# A nanobody against a Liriomyza odorant binding protein: the interface, residue by residue

## The target and its site

The target is an odorant binding protein from Liriomyza, a genus of leaf-mining flies. Such proteins are small carriers that bind odor molecules. The sequence used may be one domain of it.

Target sequence: MKFITFLLCAGAALAFVQCQDMPEKMKAIKEACQVESRASEDDIKAIAQGMPATSREGKCYHACFMKKLEVLSESGKLDAVKTKAFVSTLSQGNDLTTFMDIIDNCAPIEVEANHCEAASQYADCFTTMAKDKGVKLPRL

The binder is a nanobody, and both chains are numbered sequentially from their first residue shown.

Starting binder sequence: EVQLVESGGGLVQAGGSLRLFCAASGFPFEYAEMAWLRQAPGKRREWVALIDVDDNTKYADSVKDRFTISRDNAKNTVSLQMNSLKPEDTAIYFCARVLLDIPDLWGQGTQVTVSS

The site on the target combines helices and loops. Its helical part offers greasy residues such as M22, L69, A85, F86, L96 and M100, with lysines K25, K68 and K84 among them. The loops add A15, F16, V17, Q18, Q20, D21 and E70. In the starting model, the binder's CDR1 used P28 and Y31, while its CDR3 used R97, L99, L100 and I102. Framework residues V2 and W106 touched the target's Q92 and F6.

Every structure and binding effect below was computed, not measured, and could be wrong. Each step applied its replacements to the reference, meaning the best design so far, and the reference changed only when a step improved on it.

## CDR1 and the tip of CDR3

Step 1 combined Y31F, R97K and D101E, and predicted binding was greatly reduced. In the reference, Y31 sat against the target's K84, A85 and M100, and R97 against its T89, while D101 had no lasting contact. The model could not place any of the three new side chains reliably. Phenylalanine keeps the ring but loses the hydroxyl, which may matter near charged K84, though three changes at once leave the cause open.

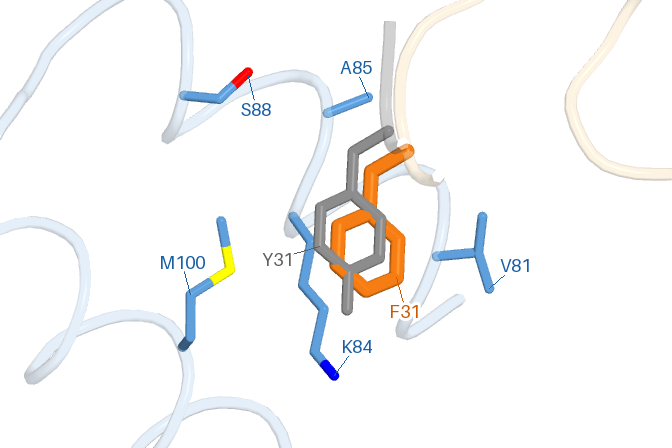
Close-up of Y31F, with the old side chain in gray, the new one in orange, and the target's V81, K84, A85, S88 and M100 in blue. Here and below, any dashes link polar atoms that lie close in one sampled model; the description keeps to bonds found in a majority of the models.

Step 2 brought together Y31S, L99G and D104I; predicted affinity came out much lower. L99 had been in contact with the target's M22, A85, F86 and T89, and D104 had only grazed T89. The new side chains had no trustworthy placement. Serine and glycine are far smaller than the residues they replaced, so lost bulk is a plausible reason, but the step does not separate the three.

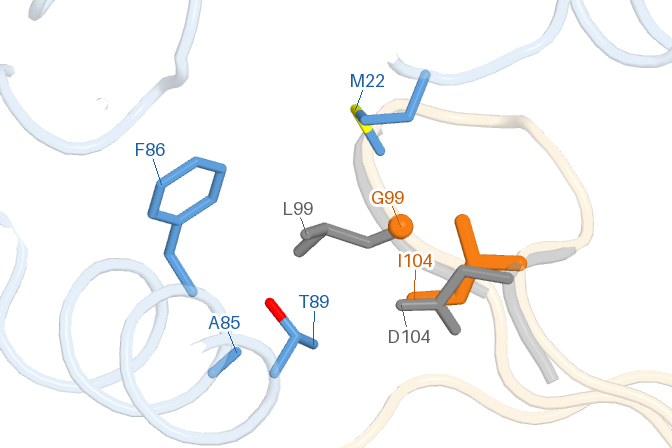
Close-up of L99G and D104I on the earlier design's pose, with the target's M22, A85, F86 and T89.

Step 3 joined Y31Q, L99P and D101S, and the result was expected to be a far weaker binder. The same Y31 and L99 contacts were at stake, and again the model gave no dependable position for the replacements. Glutamine has no aromatic ring and proline restricts the backbone, so either could have contributed. Nothing here tells them apart.

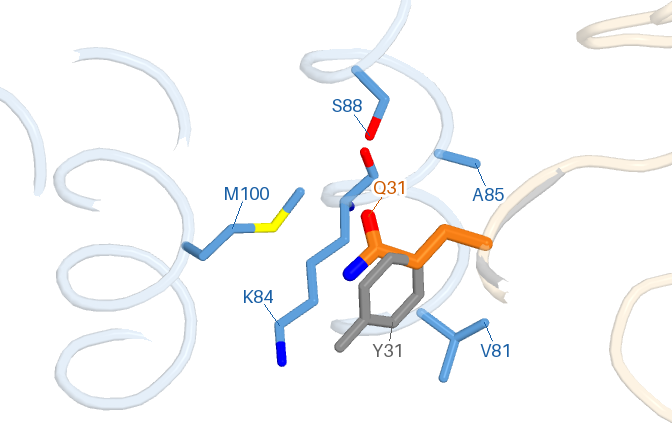
Close-up of Y31Q on the earlier design's pose, with the target's V81, K84, A85, S88 and M100.

Step 4 consisted of P28T, D101Q and I102V. The modelled interaction got weaker, though less drastically than in the steps before. P28 had rested on the target's S88, L96 and M100, and I102 on its D21, M22 and K25; D101 still had no lasting contact. None of the new side chains was confidently placed. Valine is slightly smaller than isoleucine and may have filled its spot less well, but the loss cannot be assigned to one change.

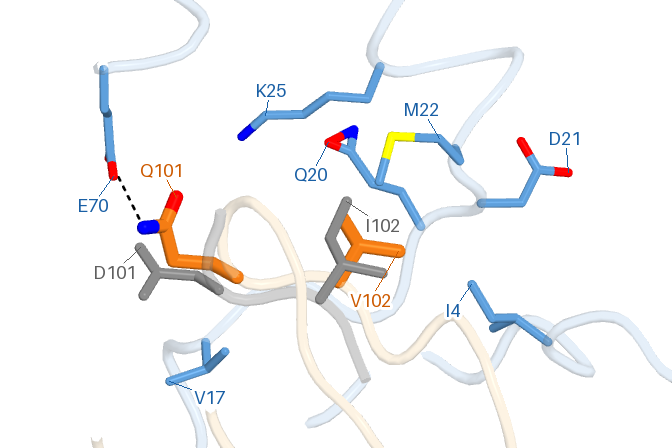
Close-up of I102V and D101Q, with the target's I4, V17, Q20, D21, M22, K25 and E70.

## CDR2, the far end of CDR3, and Y31

Step 5 put E33K in CDR1, D55G in CDR2 and D104I in CDR3, and predicted binding was improved. Positions 33 and 55 had no lasting target contact before or after. At 104, aspartate had only brushed the target's T89, whereas isoleucine lightly reached L7, M22 and T89. The binder also shifted, and R97 exchanged its contact with T89 for a hydrogen bond to the target's S88. A greasy side chain probably suits L7 and M22 better than a charged one, but the share of each replacement is unknown. K33, G55 and I104 all became part of the reference.

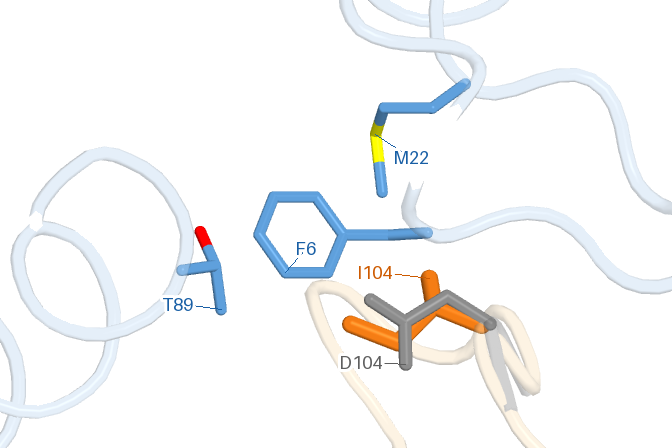
Close-up of D104I, with the old binder laid onto the new pose and the target's F6, M22 and T89.

Step 6 introduced N56E, I102V and I104D, and predicted affinity was lower. E56 had no lasting contact, like N56 before it. V102 kept the target's M22 and K25 and added D21, so its contacts do not account for the loss. D104 was back to brushing T89 alone, R97 gave up its hydrogen bond to S88 and returned to T89, and L100 lost K25. Aspartate's charge may again have been a poor match for L7 and M22, though this step does not isolate it.

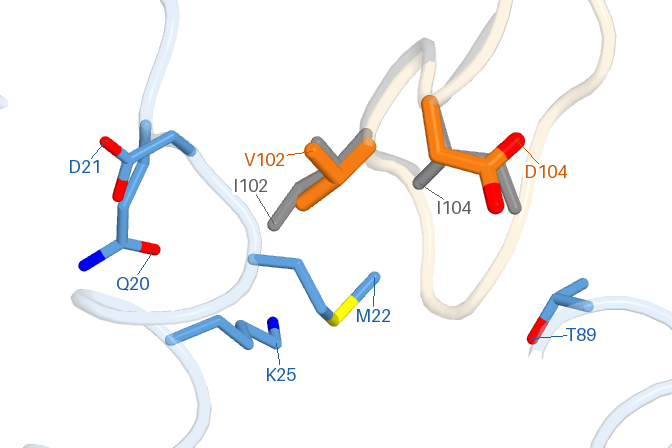
Close-up of I102V and I104D, with the old binder laid onto the new pose and the target's Q20, D21, M22, K25 and T89.

Step 7 was a single replacement, L105P, also in CDR3. Predicted binding was greatly reduced, although L105 had no lasting contact with the target. The model did not settle on a position for P105. Proline limits backbone freedom, so it may have disturbed the loop that carries the neighboring contacts; the contacts themselves do not show this.

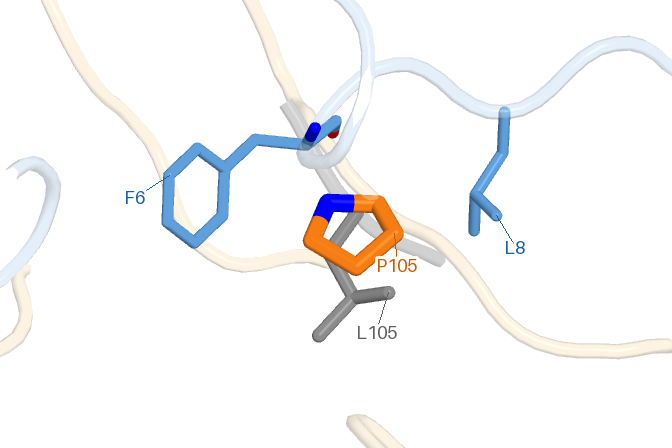
Close-up of L105P on the earlier design's pose, with the target's F6 and L8.

Step 8 tested Y31M alone, which was expected to be a much weaker binder. In the reference of that moment, Y31 lay against the target's K84, S88 and M100; M31 kept only M100. The binder shifted, and P28 lost its contact with the target's L96. Methionine is greasy but has neither ring nor hydroxyl, and that is the likely shortfall beside K84 and S88.

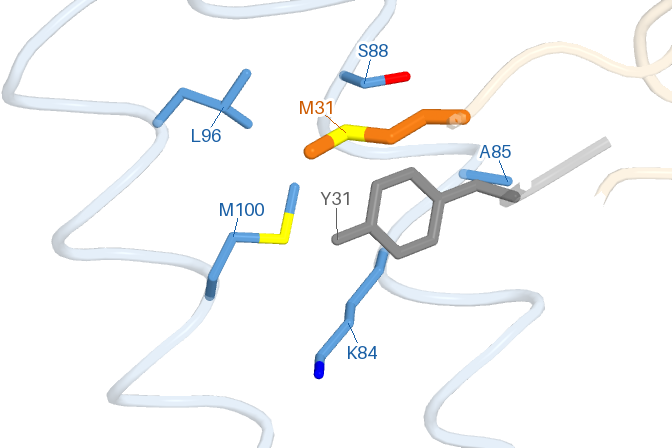
Close-up of Y31M, with the target's K84, A85, S88, L96 and M100.

Step 9 grouped D54G, I102R and L105R, and the modelled interaction became far weaker. D54, in CDR2, had lightly touched the target's V81, I102 had covered M22 and K25, and L105 had no lasting contact. None of the replacements could be positioned with confidence. Arginine at 102 would bring a positive charge toward K25, which probably repels it, but the other two changes may have contributed.

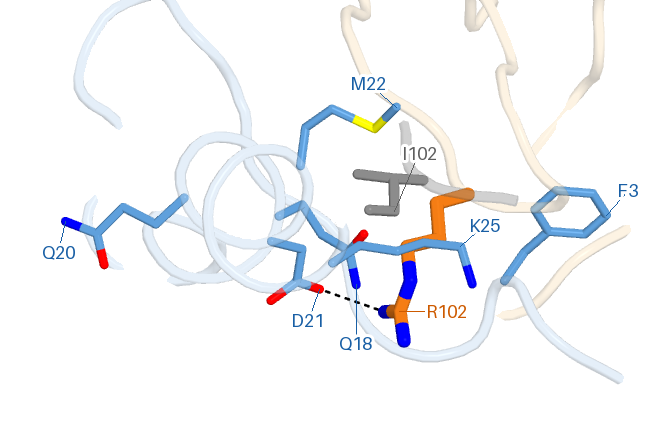
Close-up of I102R, with the target's F3, Q18, Q20, D21, M22 and K25.

Step 10 was L105N on its own, and it was predicted to be a stronger binder. Neither L105 nor N105 had a lasting contact with the target. The binder's pose shifted, but the contacts at this position do not explain the gain. N105 was carried forward.

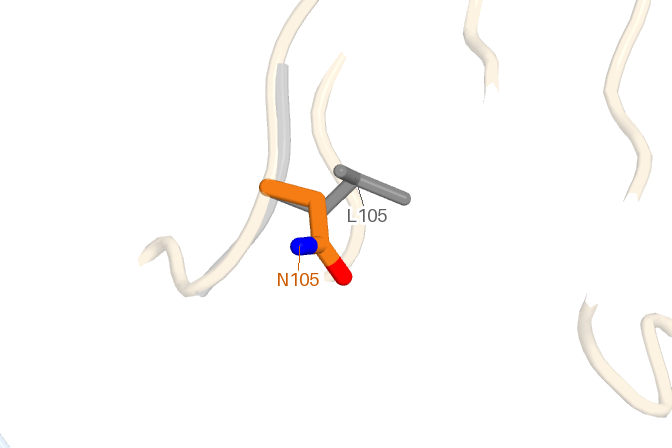
Close-up of L105N, with the old binder laid onto the new pose and no target residue close enough to be drawn.

Step 11 was I104N alone, and predicted affinity fell sharply. I104 had lightly touched the target's M22 and T89, and N104 reached only M22. Elsewhere, Y31 lost M100 and R97 lost its hydrogen bond to S88. Asparagine's polar side chain is probably a poorer partner for M22 than isoleucine.

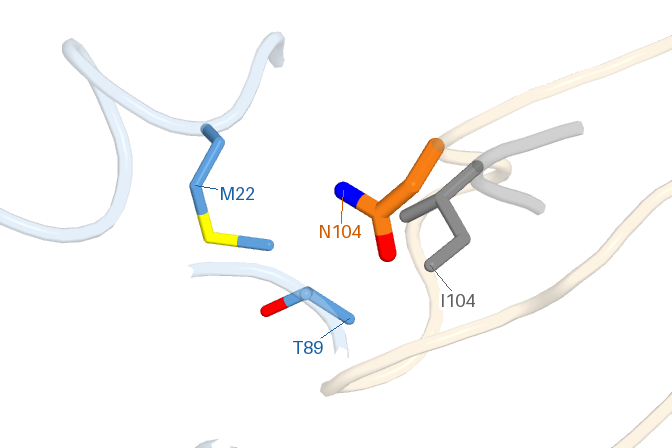
Close-up of I104N, with the target's M22 and T89.

## Y31, P28 and the L99–L100 pair

Step 12 returned to CDR1 with Y31E, and predicted binding was greatly reduced. In the reference, Y31 now made a hydrogen bond to the target's K84 as well as touching K84, A85 and M100. E31 had no reliable placement. A negative charge near K84 might look attractive, but it probably could not make up for losing the ring beside A85 and M100.

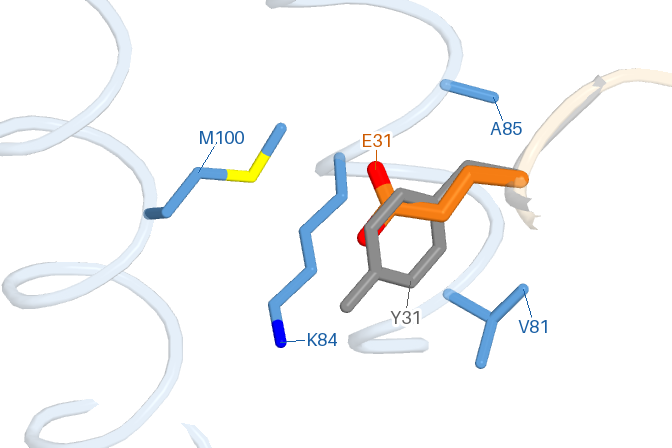
Close-up of Y31E on the earlier design's pose, with the target's V81, K84, A85 and M100.

Step 13 was P28S, expected to bind far more weakly. P28 had sat firmly against the target's S88 and L96, and S28 made only light contact with both. Serine is smaller and more polar than proline, so it likely covers L96 less well.

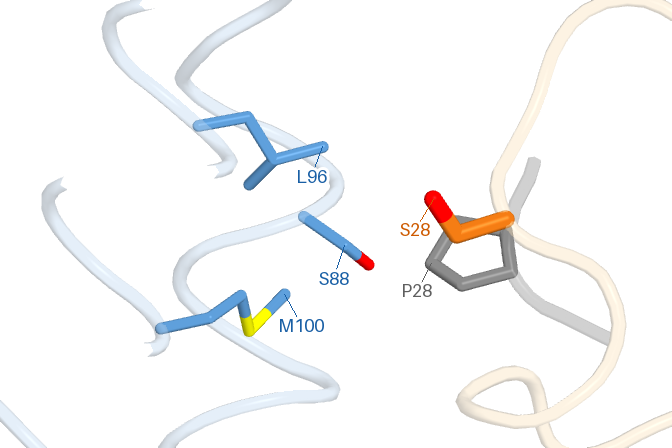
Close-up of P28S, with the target's S88, L96 and M100.

Step 14 was L99I, and predicted binding was essentially unchanged. I99 kept all four of L99's target contacts, M22, A85, F86 and T89. Y31 gained V81, and I104 settled more firmly on T89, with no overall benefit predicted. Leucine and isoleucine are equally large and greasy, which fits the even result. The reference kept L99.

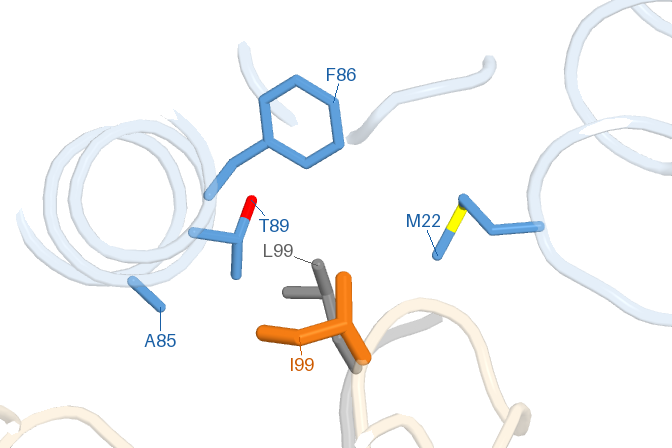
Close-up of L99I, with the target's M22, A85, F86 and T89.

Step 15 combined Y31E, L99I and L100R, and the modelled interaction became much weaker. L100 had been in contact with the target's M22, K25, L69 and E70. The model placed none of the new side chains dependably. Y31E alone had already caused a large predicted loss and L99I alone almost none, so Y31E is a likely contributor, while the part played by L100R stays open.

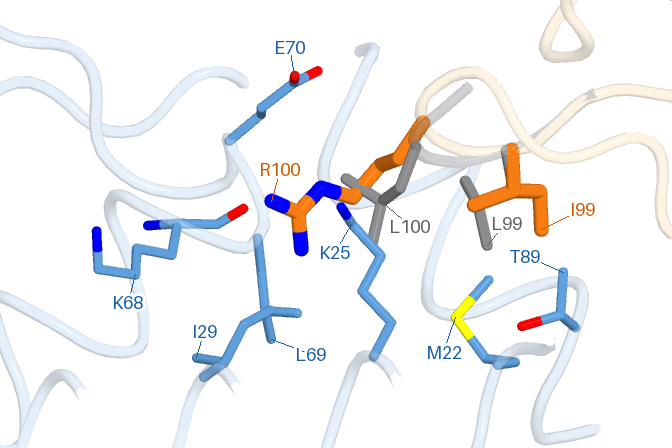
Close-up of L100R and L99I on the earlier design's pose, with the target's M22, K25, I29, K68, L69, E70 and T89.

Step 16 was P28A, and predicted affinity was lower, though not by as much as with P28S. A28 lost S88 and touched L96 only lightly. The binder shifted: Y31 exchanged A85 for S88, and R97 lost its hydrogen bond to S88. Alanine is greasy but smaller than proline, so missing bulk is the likely reason.

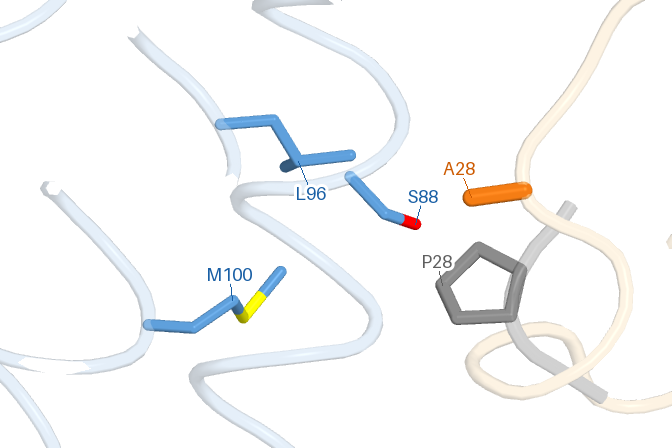
Close-up of P28A, with the target's S88, L96 and M100.

Step 17 was L100K, and a far weaker binder was expected. The contacts at risk were again the target's M22, K25, L69 and E70, and K100 was not confidently placed. Lysine puts a positive charge near K25 and beside greasy M22 and L69, which probably outweighs any attraction to E70.

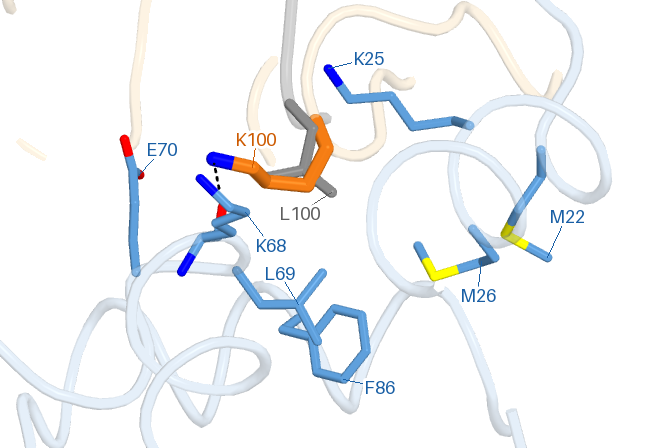
Close-up of L100K, with the target's M22, K25, M26, K68, L69, E70 and F86.

Step 18 was Y31K, and predicted binding was greatly reduced. Y31's hydrogen bond to K84 and its contacts with K84, A85 and M100 were at stake, and K31 had no trustworthy position. Two positive charges close together, K31 and the target's K84, would be expected to repel.

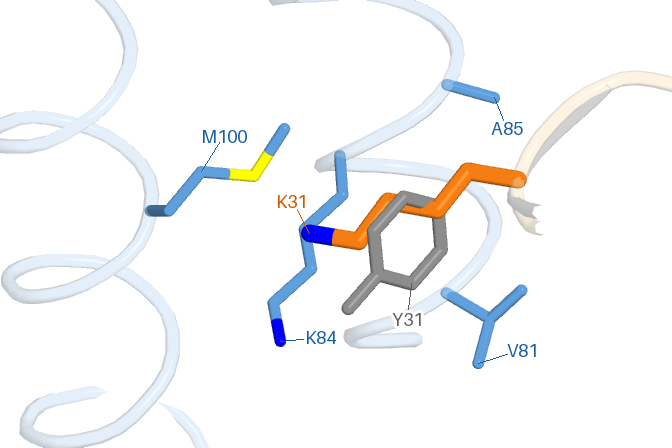
Close-up of Y31K on the earlier design's pose, with the target's V81, K84, A85 and M100.

The best design overall was therefore the reference set at step 10: the starting binder with E33K, D55G, D104I and L105N. Its predicted affinity was much higher than that of the start, and its modelled interface carries moderate confidence.

Best binder sequence: EVQLVESGGGLVQAGGSLRLFCAASGFPFEYAKMAWLRQAPGKRREWVALIDVDGNTKYADSVKDRFTISRDNAKNTVSLQMNSLKPEDTAIYFCARVLLDIPINWGQGTQVTVSS

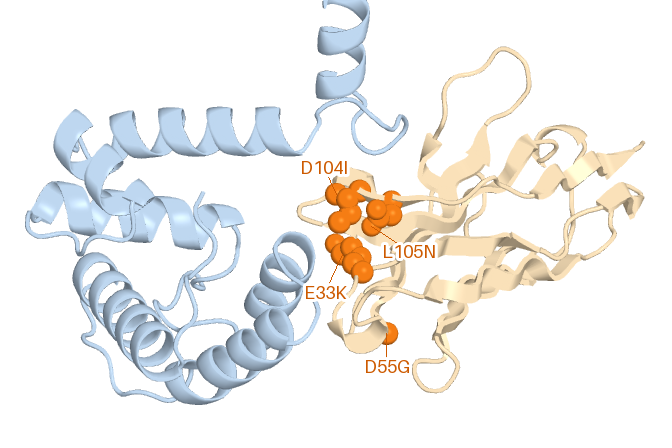
The whole final complex, with the target in pale blue, the binder in pale orange, and the side chains that differ from the start as orange spheres.

## What this target wants from a binder

The predictions favor a tyrosine at 31, where the target offers K84 beside A85 and M100. Methionine, glutamate and lysine each did much worse alone, so neither grease nor charge by itself was enough. Phenylalanine, serine and glutamine appeared only in mixed steps, so their own effects remain uncertain.

At 28, the predictions favor proline against S88 and L96; serine and alanine both lost contact and predicted affinity. At 99, a large greasy side chain suits M22, A85, F86 and T89, and leucine and isoleucine looked interchangeable. Leucine at 100 served M22, K25, L69 and E70, and lysine there is best avoided. Arginine at 100 is also suspect, but was never tested alone.

Isoleucine at 104 was clearly favored over asparagine and probably over aspartate. Isoleucine at 102 is a sensible choice near M22 and K25, though its valine and arginine versions always came with other changes. R97's hydrogen bond to S88 was present in the best model and missing from several weaker ones, which makes it worth keeping, if not proven important.

Position 105 is a reminder that a residue without target contact can still matter: asparagine was favored over leucine, and proline was strongly disfavored, for reasons the contacts do not show. The gains from K33 and G55 cannot be separated from that of I104. Finally, the framework residues L37, R44, R45 and W47 lie along the target's A15, F16 and V17 in the final model. No step tested them, so leaving them alone is the cautious choice.